# Nanobody design against a Bacteroidales multidrug efflux protein

Target, a multidrug efflux protein from Bacteroidales (possibly a single domain of it): MLHSGGAGNVIVPTEKAGALVIPQAATFEVQDKVFAYKVVDGKAQSAPVQVTRVNGGQEYIVESGLQPGDVIVAEGVGLLREGTEIKTINGE

Starting nanobody, numbered sequentially along the chain: QVQLQESGGGLVQAGGSLRLSCAVSGSISSVFDVGWYRQAPGKQREFVASITRGGSTNYRDSVKGRFTISRDNAKNTVYLQMNSLKPEDTAVYYCNAEQLDPDPPPTILDYWGQGTQVTVSS

Predicted structure:
């Protein structure tokens, strides 16, 4: 973490060719299911995602589980749990 | 603790319709998926349909186009609308919820209802 408040970067996934793309670092795996944390009312909300790894990169194409405009935690997901308060760096 | 209560089962003629309900209660904040499984006598329990907290749905191929899963977040209730029912759909239908337990190391917990009987006669 770069900040003492436990803040991490959030992103709105980039839509490309009708699919959402997210960094692999924004995901975590539990028992062969992949999750991201959405930011809902300033708090982490786990969301299962179906993803395809992009060759040569550290990114996933999201097949399902997120919608355009969703805000997700971009990194540091291993330090979070359901309901963790999420501070935005950009002052939003 | 998550509790699940199914309702809406019954006897129906082939080609008919039923709507199953699953009321979800308890500590549900990290329940990420709710769905339906079914088990016919002498068979393994099989997946039917599921819906995530965000509204993404998944269906067993044999029910696509006939069954629709939906949710009412205000009532914490998941519905399975079953149309064009066939005798092969006869089974006990179980509601299932999956919950992410955040305690390290995180795990997935499964909860099951008691089941509701669906019988489709020819």
């Amino acid at each position: 973490m770069l900040h003492s408040g436990g803040a991490g970067n959030v992103i709105v996934p980039t839509e490309k060719a009708g699919a959402l793309v997210i960094p692999q670092a924004a995901t975590f795996e539990v028992q062969d299911k992949v999750f991201a944390y959405k930011v809902v009312d300033g708090k982490a909300q786990s969301a299962p995602v179906q993803v395809t790894r992009v060759n040569g990169g550290q990114e996933y194409i999201v097949e399902s589980g997120l919608q355009p405009g969703d805000v997700i935690v971009a990194e540091g997901v291993g330090l979070l749990r359901e309901g963790t308060e999420i501070k935005t760096i950009n002052g939003e | 603790q998550v509790q699940l209560q199914e309702s809406g089962g019954g006897l129906v003629q082939a080609g008919g319709s039923l709507r199953l309900s699953c009321a979800v209660s308890g500590s549900i904040s990290s329940v990420f998926d709710v769905g339906w499984y079914r088990q016919a006598p002498g068979k393994q329990r099989e997946f039917v349909a599921s819906i995530t907290r965000g509204g993404s749905t998944n269906y067993r191929d044999s029910v696509k186009g006939r069954f629709t899963i939906s949710r009412d977040n205000a009532k914490n209730t998941v519905y399975l609308q079953m149309n064009s029912l066939k005798p092969e759909d006869t089974a006990v239908y179980y509601c299932n919820a999956e919950q992410l337990d955040p305690d390290p190391p995180p795990t997935i917990l499964d909860y099951w209802g008691q089941g509701t009987q669906v019988t489709v006669s020819s």

All structures and outcomes here come from computational prediction rather than measurement, and real binding may differ.

## Round 1: Phe32Thr

Phe32, in the binder's CDR1, rests against the target's Lys33, Phe35 and Pro48. Engineered into the starting design, the Phe32Thr mutation is predicted to loosen binding. The variant cannot be placed reliably on the target, probably because threonine is too small and polar to cover this largely nonpolar patch. The starting design remains the incumbent, the best so far.

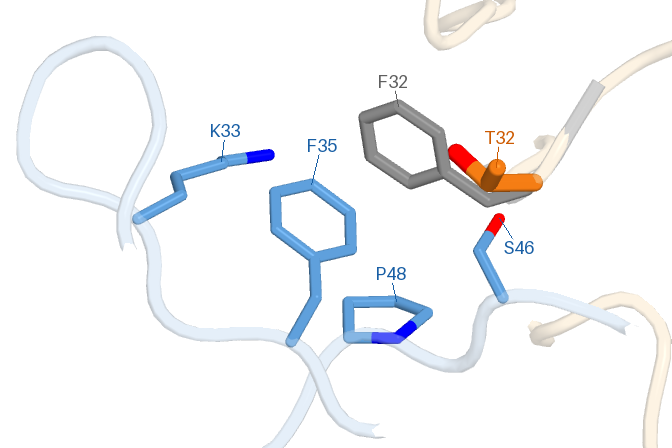
Phe32Thr beside target Lys33, Phe35, Ser46 and Pro48, with the old side chain gray, the new one orange and target residues blue. Dashes in these pictures mark polar contacts in a single prediction; some don't hold up in repeat predictions, and the text doesn't count them.

## Round 2: Arg53Val and Pro106Phe

In CDR2, Arg53 lies against target Gln45, hydrogen-bonds to Ser46, including its backbone, and forms a salt bridge with Glu82. Pro106 in CDR3 touches target Val30. With Arg53Val and Pro106Phe, the modelled complex seems far more loosely bound. No dependable pose emerges. Valine cannot make arginine's polar bonds and phenylalanine may disturb CDR3, but their effects are inseparable here. Both are dropped.

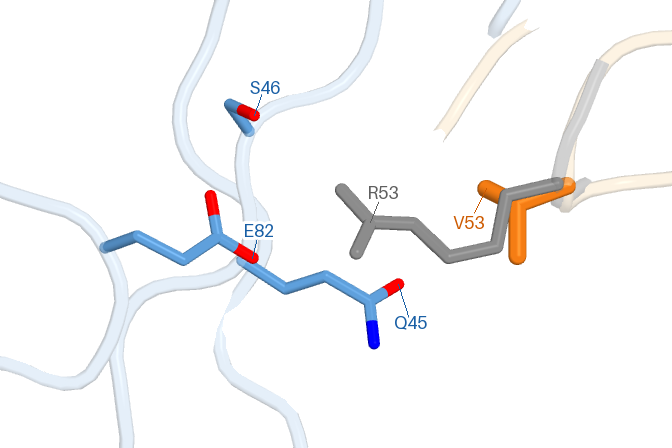
Arg53Val overlaid on the incumbent's pose, with target Gln45, Ser46 and Glu82.

## Round 3: Gly54Ser and Asp103Gly

Gly54 in CDR2 has no consistent target contact, while Asp103 in CDR3 forms a salt bridge with target Arg81. Under Gly54Ser and Asp103Gly, the predicted affinity hardly moves. Ser54 grazes target Lys38, and Gly103 loses the bridge. That ion pair may be worth little, unless the serine compensates. The incumbent stays.

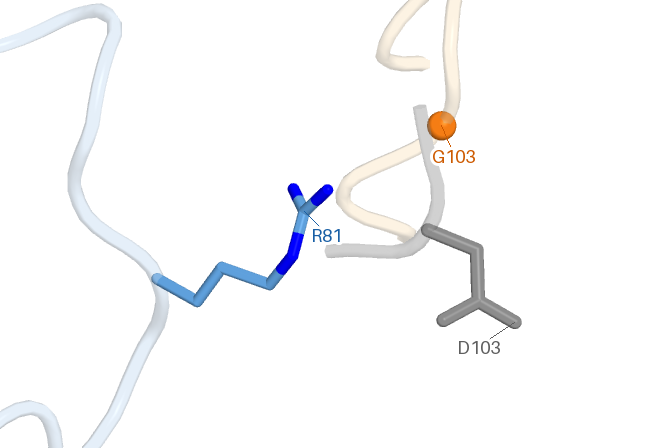
Asp103Gly with target Arg81.

## Round 4: Leu100Pro

Leu100 in CDR3 sits against target Phe28 and Val30. The Leu100Pro substitution sharply reduces computed affinity and is discarded. The variant has no trustworthy pose. Proline likely both shortens the reach toward these hydrophobic residues and constrains the loop's backbone.

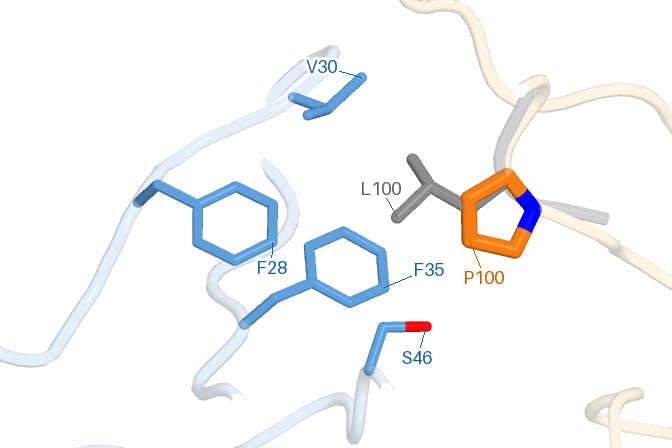
Leu100Pro overlaid on the incumbent's pose, with target Phe28, Val30, Phe35 and Ser46.

## Round 5: Ser29Thr and Ser56Phe

Ser29 in CDR1 only brushes target Glu82, and Ser56 in CDR2 only brushes target Gly65. Under the Ser29Thr and Ser56Phe variant, interaction with the target is expected to be strongly favoured. Thr29 still just reaches Glu82, whereas Phe56 lies across the target loop of Gly65, Leu66 and Gln67. A flat ring suits the backbone that a glycine leaves exposed, although this round alone cannot divide the credit. Both mutations enter the new incumbent.

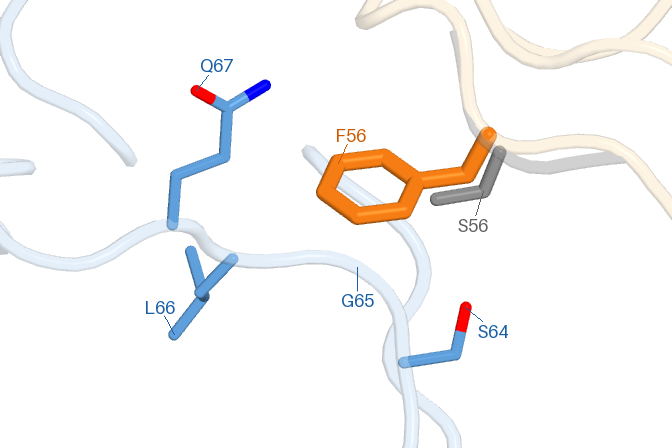
Ser56Phe with target Ser64, Gly65, Leu66 and Gln67.

## Round 6: Glu98Tyr

Glu98 in CDR3 forms a salt bridge with target Lys33. Introduced into the incumbent, the Glu98Tyr mutation greatly loosens predicted binding. No reliable pose is found. Tyrosine removes the charge, and its bulk may also crowd the area where binder Phe32 and Ile108 meet that lysine. Glu98 is kept.

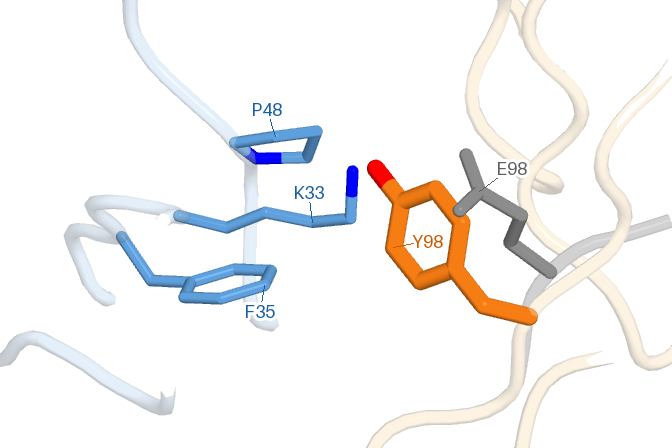
Glu98Tyr with target Lys33, Phe35 and Pro48.

## Round 7: Phe56Val and Glu98Asp

Phe56 covers the target's Gly65 to Gln67 loop, and Glu98 pairs with target Lys33. With Phe56Val and Glu98Asp, the complex seems much more loosely bound in the prediction. Its arrangement becomes uncertain. Valine offers less surface than the ring, and aspartate keeps the charge with less reach, so either could be responsible. Neither is retained.

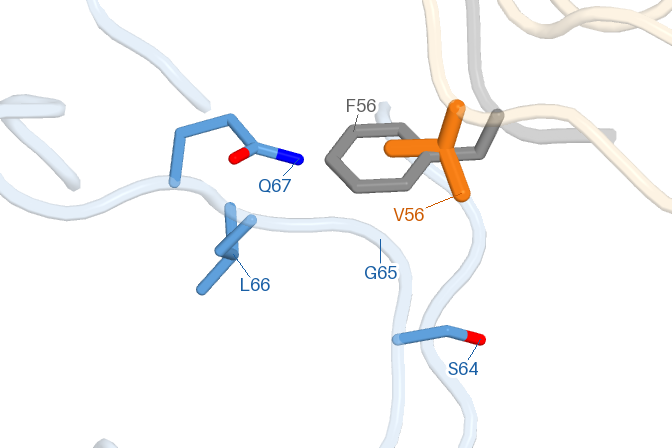
Phe56Val with target Ser64, Gly65, Leu66 and Gln67.

## Round 8: Arg53Ile

This time Arg53, the partner of target Gln45, Ser46 and Glu82, changes alone. Under Arg53Ile, the computed affinity moves steeply downward. The nanobody finds no settled position. As the valine variant suggested, a branched hydrophobic side chain seems poorly suited to a site whose polar groups need partners. Arg53 stays.

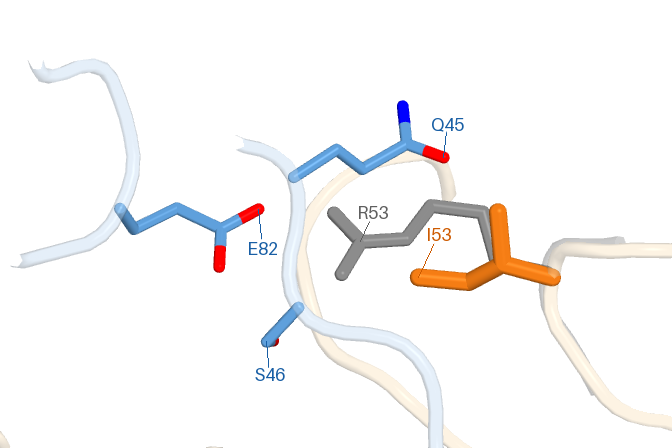
Arg53Ile overlaid on the incumbent's pose, with target Gln45, Ser46 and Glu82.

## Round 9: Arg53Ser

Serine now replaces the same arginine, with its hydrogen bonds to target Ser46 and salt bridge to Glu82. The Arg53Ser substitution reduces predicted affinity, though less than isoleucine does. Ser53 faintly contacts target Gln45 and Ser46, and binder Leu100 picks up target Phe35. A small polar residue appears easier to accommodate, but cannot span arginine's network. The incumbent is unchanged.

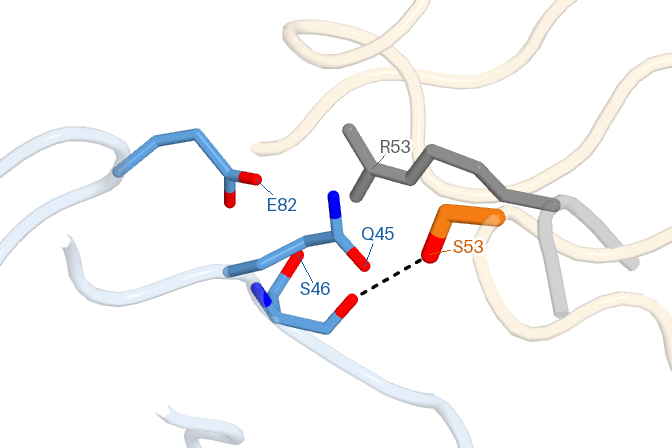
Arg53Ser with target Gln45, Ser46 and Glu82.

## Round 10: Ser30His and Phe56Leu

Ser30 in CDR1 lies against target Glu82, and Phe56 against target Gly65, Leu66 and Gln67. Under the Ser30His and Phe56Leu variant, interaction is predicted to be strongly disfavoured. No credible pose results. Histidine may be too large beside Glu82, or leucine may be a poor stand-in for a flat ring. Both are set aside.

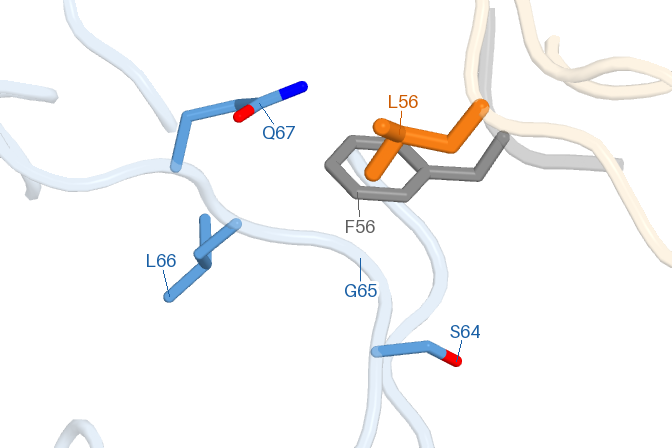
Phe56Leu with target Ser64, Gly65, Leu66 and Gln67.

## Round 11: Arg53His and Pro102Val

Arg53 links target Gln45, Ser46 and Glu82, while Pro102 in CDR3 leans on target Arg81. Engineered into the incumbent, Arg53His and Pro102Val loosen modelled binding. His53 contacts and hydrogen-bonds to Gln45 but loses Ser46 and Glu82, and Val102 still meets Arg81. Elsewhere, binder Thr29 settles against Glu82 and Leu100 against target Phe35. Histidine's shorter reach would fit the other results at position 53, though the valine may contribute. The pair is not kept.

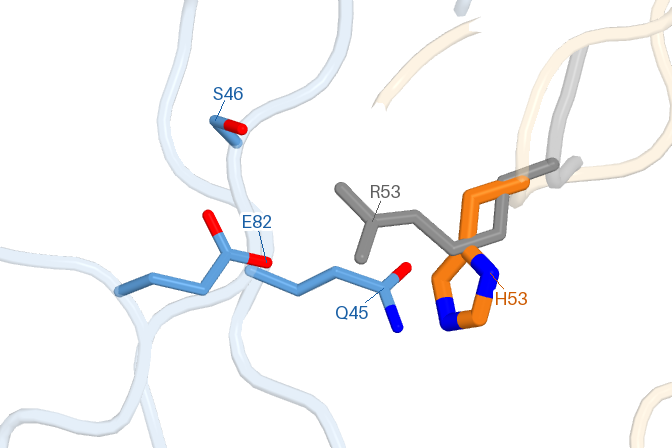
Arg53His with target Gln45, Ser46 and Glu82.

## Round 12: Pro106Gln and Ile108Glu

Pro106 touches target Val30. Ile108, also in CDR3, nestles among target Val30, Gln31, Lys33 and Phe35, and its backbone hydrogen-bonds to Gln31. With Pro106Gln and Ile108Glu, the predicted complex seems far more loosely bound. It has no well-defined pose. Both mutations bring polar groups onto a mostly hydrophobic surface, which likely costs more than nearby Lys33 could repay. The incumbent stands.

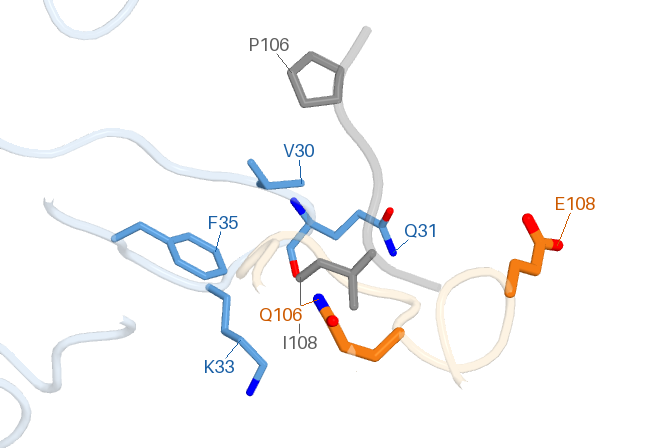
Ile108Glu and Pro106Gln overlaid on the incumbent's pose, with target Val30, Gln31, Lys33 and Phe35.

## Round 13: Asp33Glu

The binder's Asp33, in CDR1, makes no lasting contact with the target. Under Asp33Glu, the expected affinity moves upward. Binder Glu33 forms a salt bridge with target Lys33, presumably because the extra methylene brings the carboxylate within range. This variant becomes the incumbent.

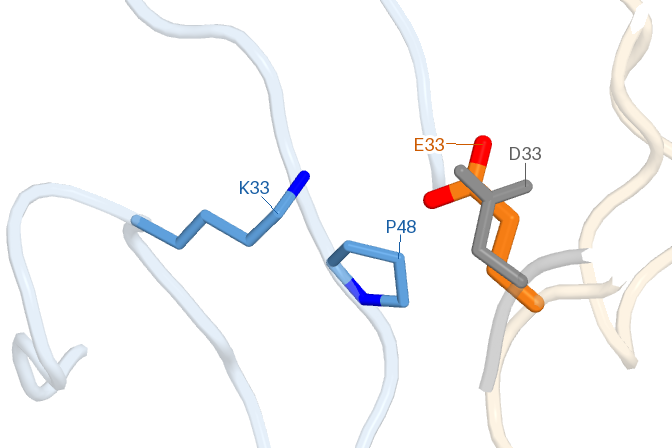
Binder Asp33Glu with target Lys33 and Pro48.

## Round 14: Gly54Met and Pro106Val

In this incumbent, Gly54 skims target Lys38 and Gln67, and Pro106 rests on target Val30. The Gly54Met and Pro106Val substitutions reduce computed affinity. Met54 lies against target Lys38, Gln45 and Ala47, and Val106 keeps the Val30 contact, so the contacts do not explain the decline. Replacing either glycine or proline could alter a loop's preferred shape. Neither mutation is carried forward.

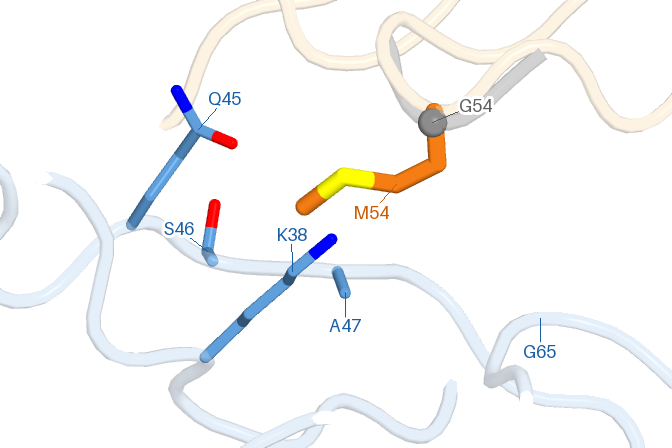
Gly54Met with target Lys38, Gln45, Ser46, Ala47 and Gly65.

## Round 15: Glu98Gly

With binder Glu33 present, Glu98 only grazes target Lys33. Under the Glu98Gly variant, interaction is predicted to be essentially unaffected. Gly98 has no regular target contact. Glu33 seems to have taken over the pairing with the lysine, so the earlier tyrosine result could reflect bulk, loss of a then-needed charge, or both. The incumbent keeps Glu98.

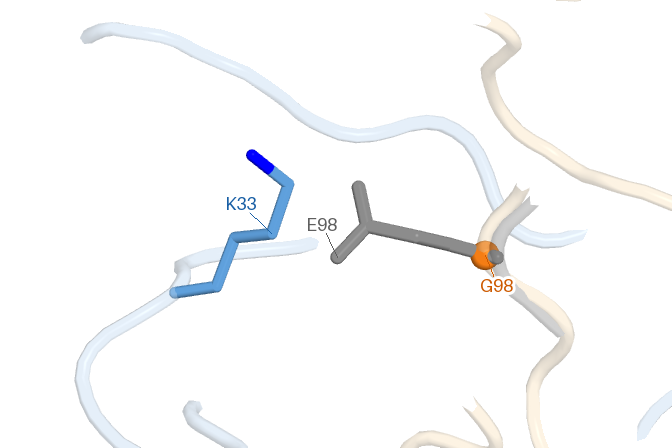
Glu98Gly with target Lys33.

## Round 16: Ile108Pro

Ile108 contacts target Val30, Gln31, Lys33 and Phe35, with a backbone hydrogen bond to Gln31. Placed in the incumbent, the Ile108Pro mutation is expected to loosen binding severely. The variant cannot be positioned with confidence. Proline, like glutamate before it, probably fails to reproduce isoleucine's hydrophobic fit, and it also restricts the backbone and removes its amide hydrogen. Ile108 remains.

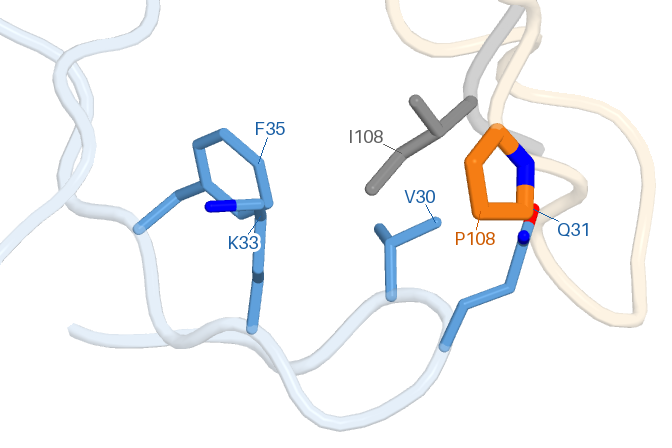
Ile108Pro overlaid on the incumbent's pose, with target Val30, Gln31, Lys33 and Phe35.

## Round 17: Phe56Ser

Phe56, lying across target Gly65, Leu66 and Gln67, returns to its original serine. With Phe56Ser, the modelled complex seems more loosely bound. Ser56 only brushes Gly65 and Gln67, while binder Glu98 regains its salt bridge with target Lys33. This isolated reversion suggests that the ring supplies at least part of the gain in round 5. Phe56 is retained.

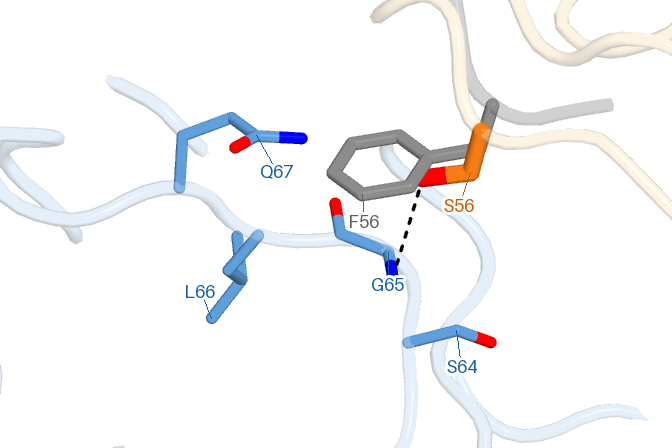
Phe56Ser with target Ser64, Gly65, Leu66 and Gln67.

## The design with Ser29Thr, Asp33Glu and Ser56Phe

The best design overall is the incumbent from round 13. It is predicted to bind far better than the starting nanobody, with moderate confidence in the interface.

Final sequence: QVQLQESGGGLVQAGGSLRLSCAVSGSITSVFEVGWYRQAPGKQREFVASITRGGFTNYRDSVKGRFTISRDNAKNTVYLQMNSLKPEDTAVYYCNAEQLDPDPPPTILDYWGQGTQVTVSS

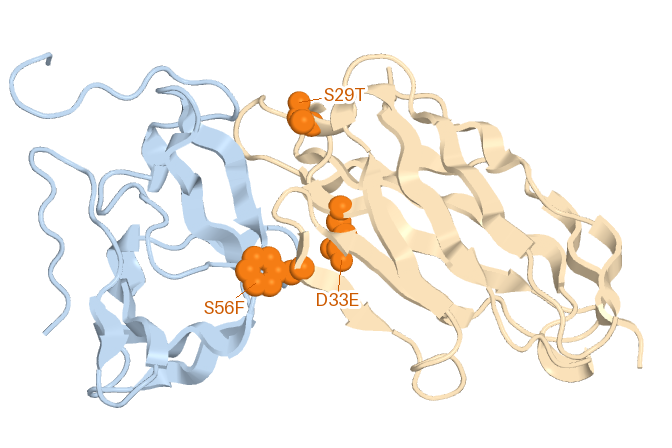
The whole final complex, with the target pale blue, the binder pale orange and side chains that differ from the start as orange spheres.

## What this target wants

The predictions favour hydrophobic cover for the target's strand residues Phe28, Val30, Phe35 and Pro48. Binder Phe32, Leu100 and Ile108 provide most of it, with Pro106 on Val30 and Thr52 on Pro48. They also favour a flat aromatic ring at binder position 56, over the target's Gly65 to Gln67 loop.

Among polar contacts, arginine at binder position 53 outperforms every replacement tried, reaching target Gln45, Ser46 and Glu82 together. Glutamate at binder position 33 has the length to pair with target Lys33. Once it is there, the Glu98 side chain appears dispensable, and the salt bridge from Asp103 to target Arg81 may be optional too.

The predictions argue against proline at binder positions 100 and 108, small polar residues at 32 and 56, branched hydrophobic residues at 53, tyrosine at 98, and polar replacements at 106 and 108 together. Added contact alone does not ensure better predicted binding, as the Met54 and Val106 variant shows.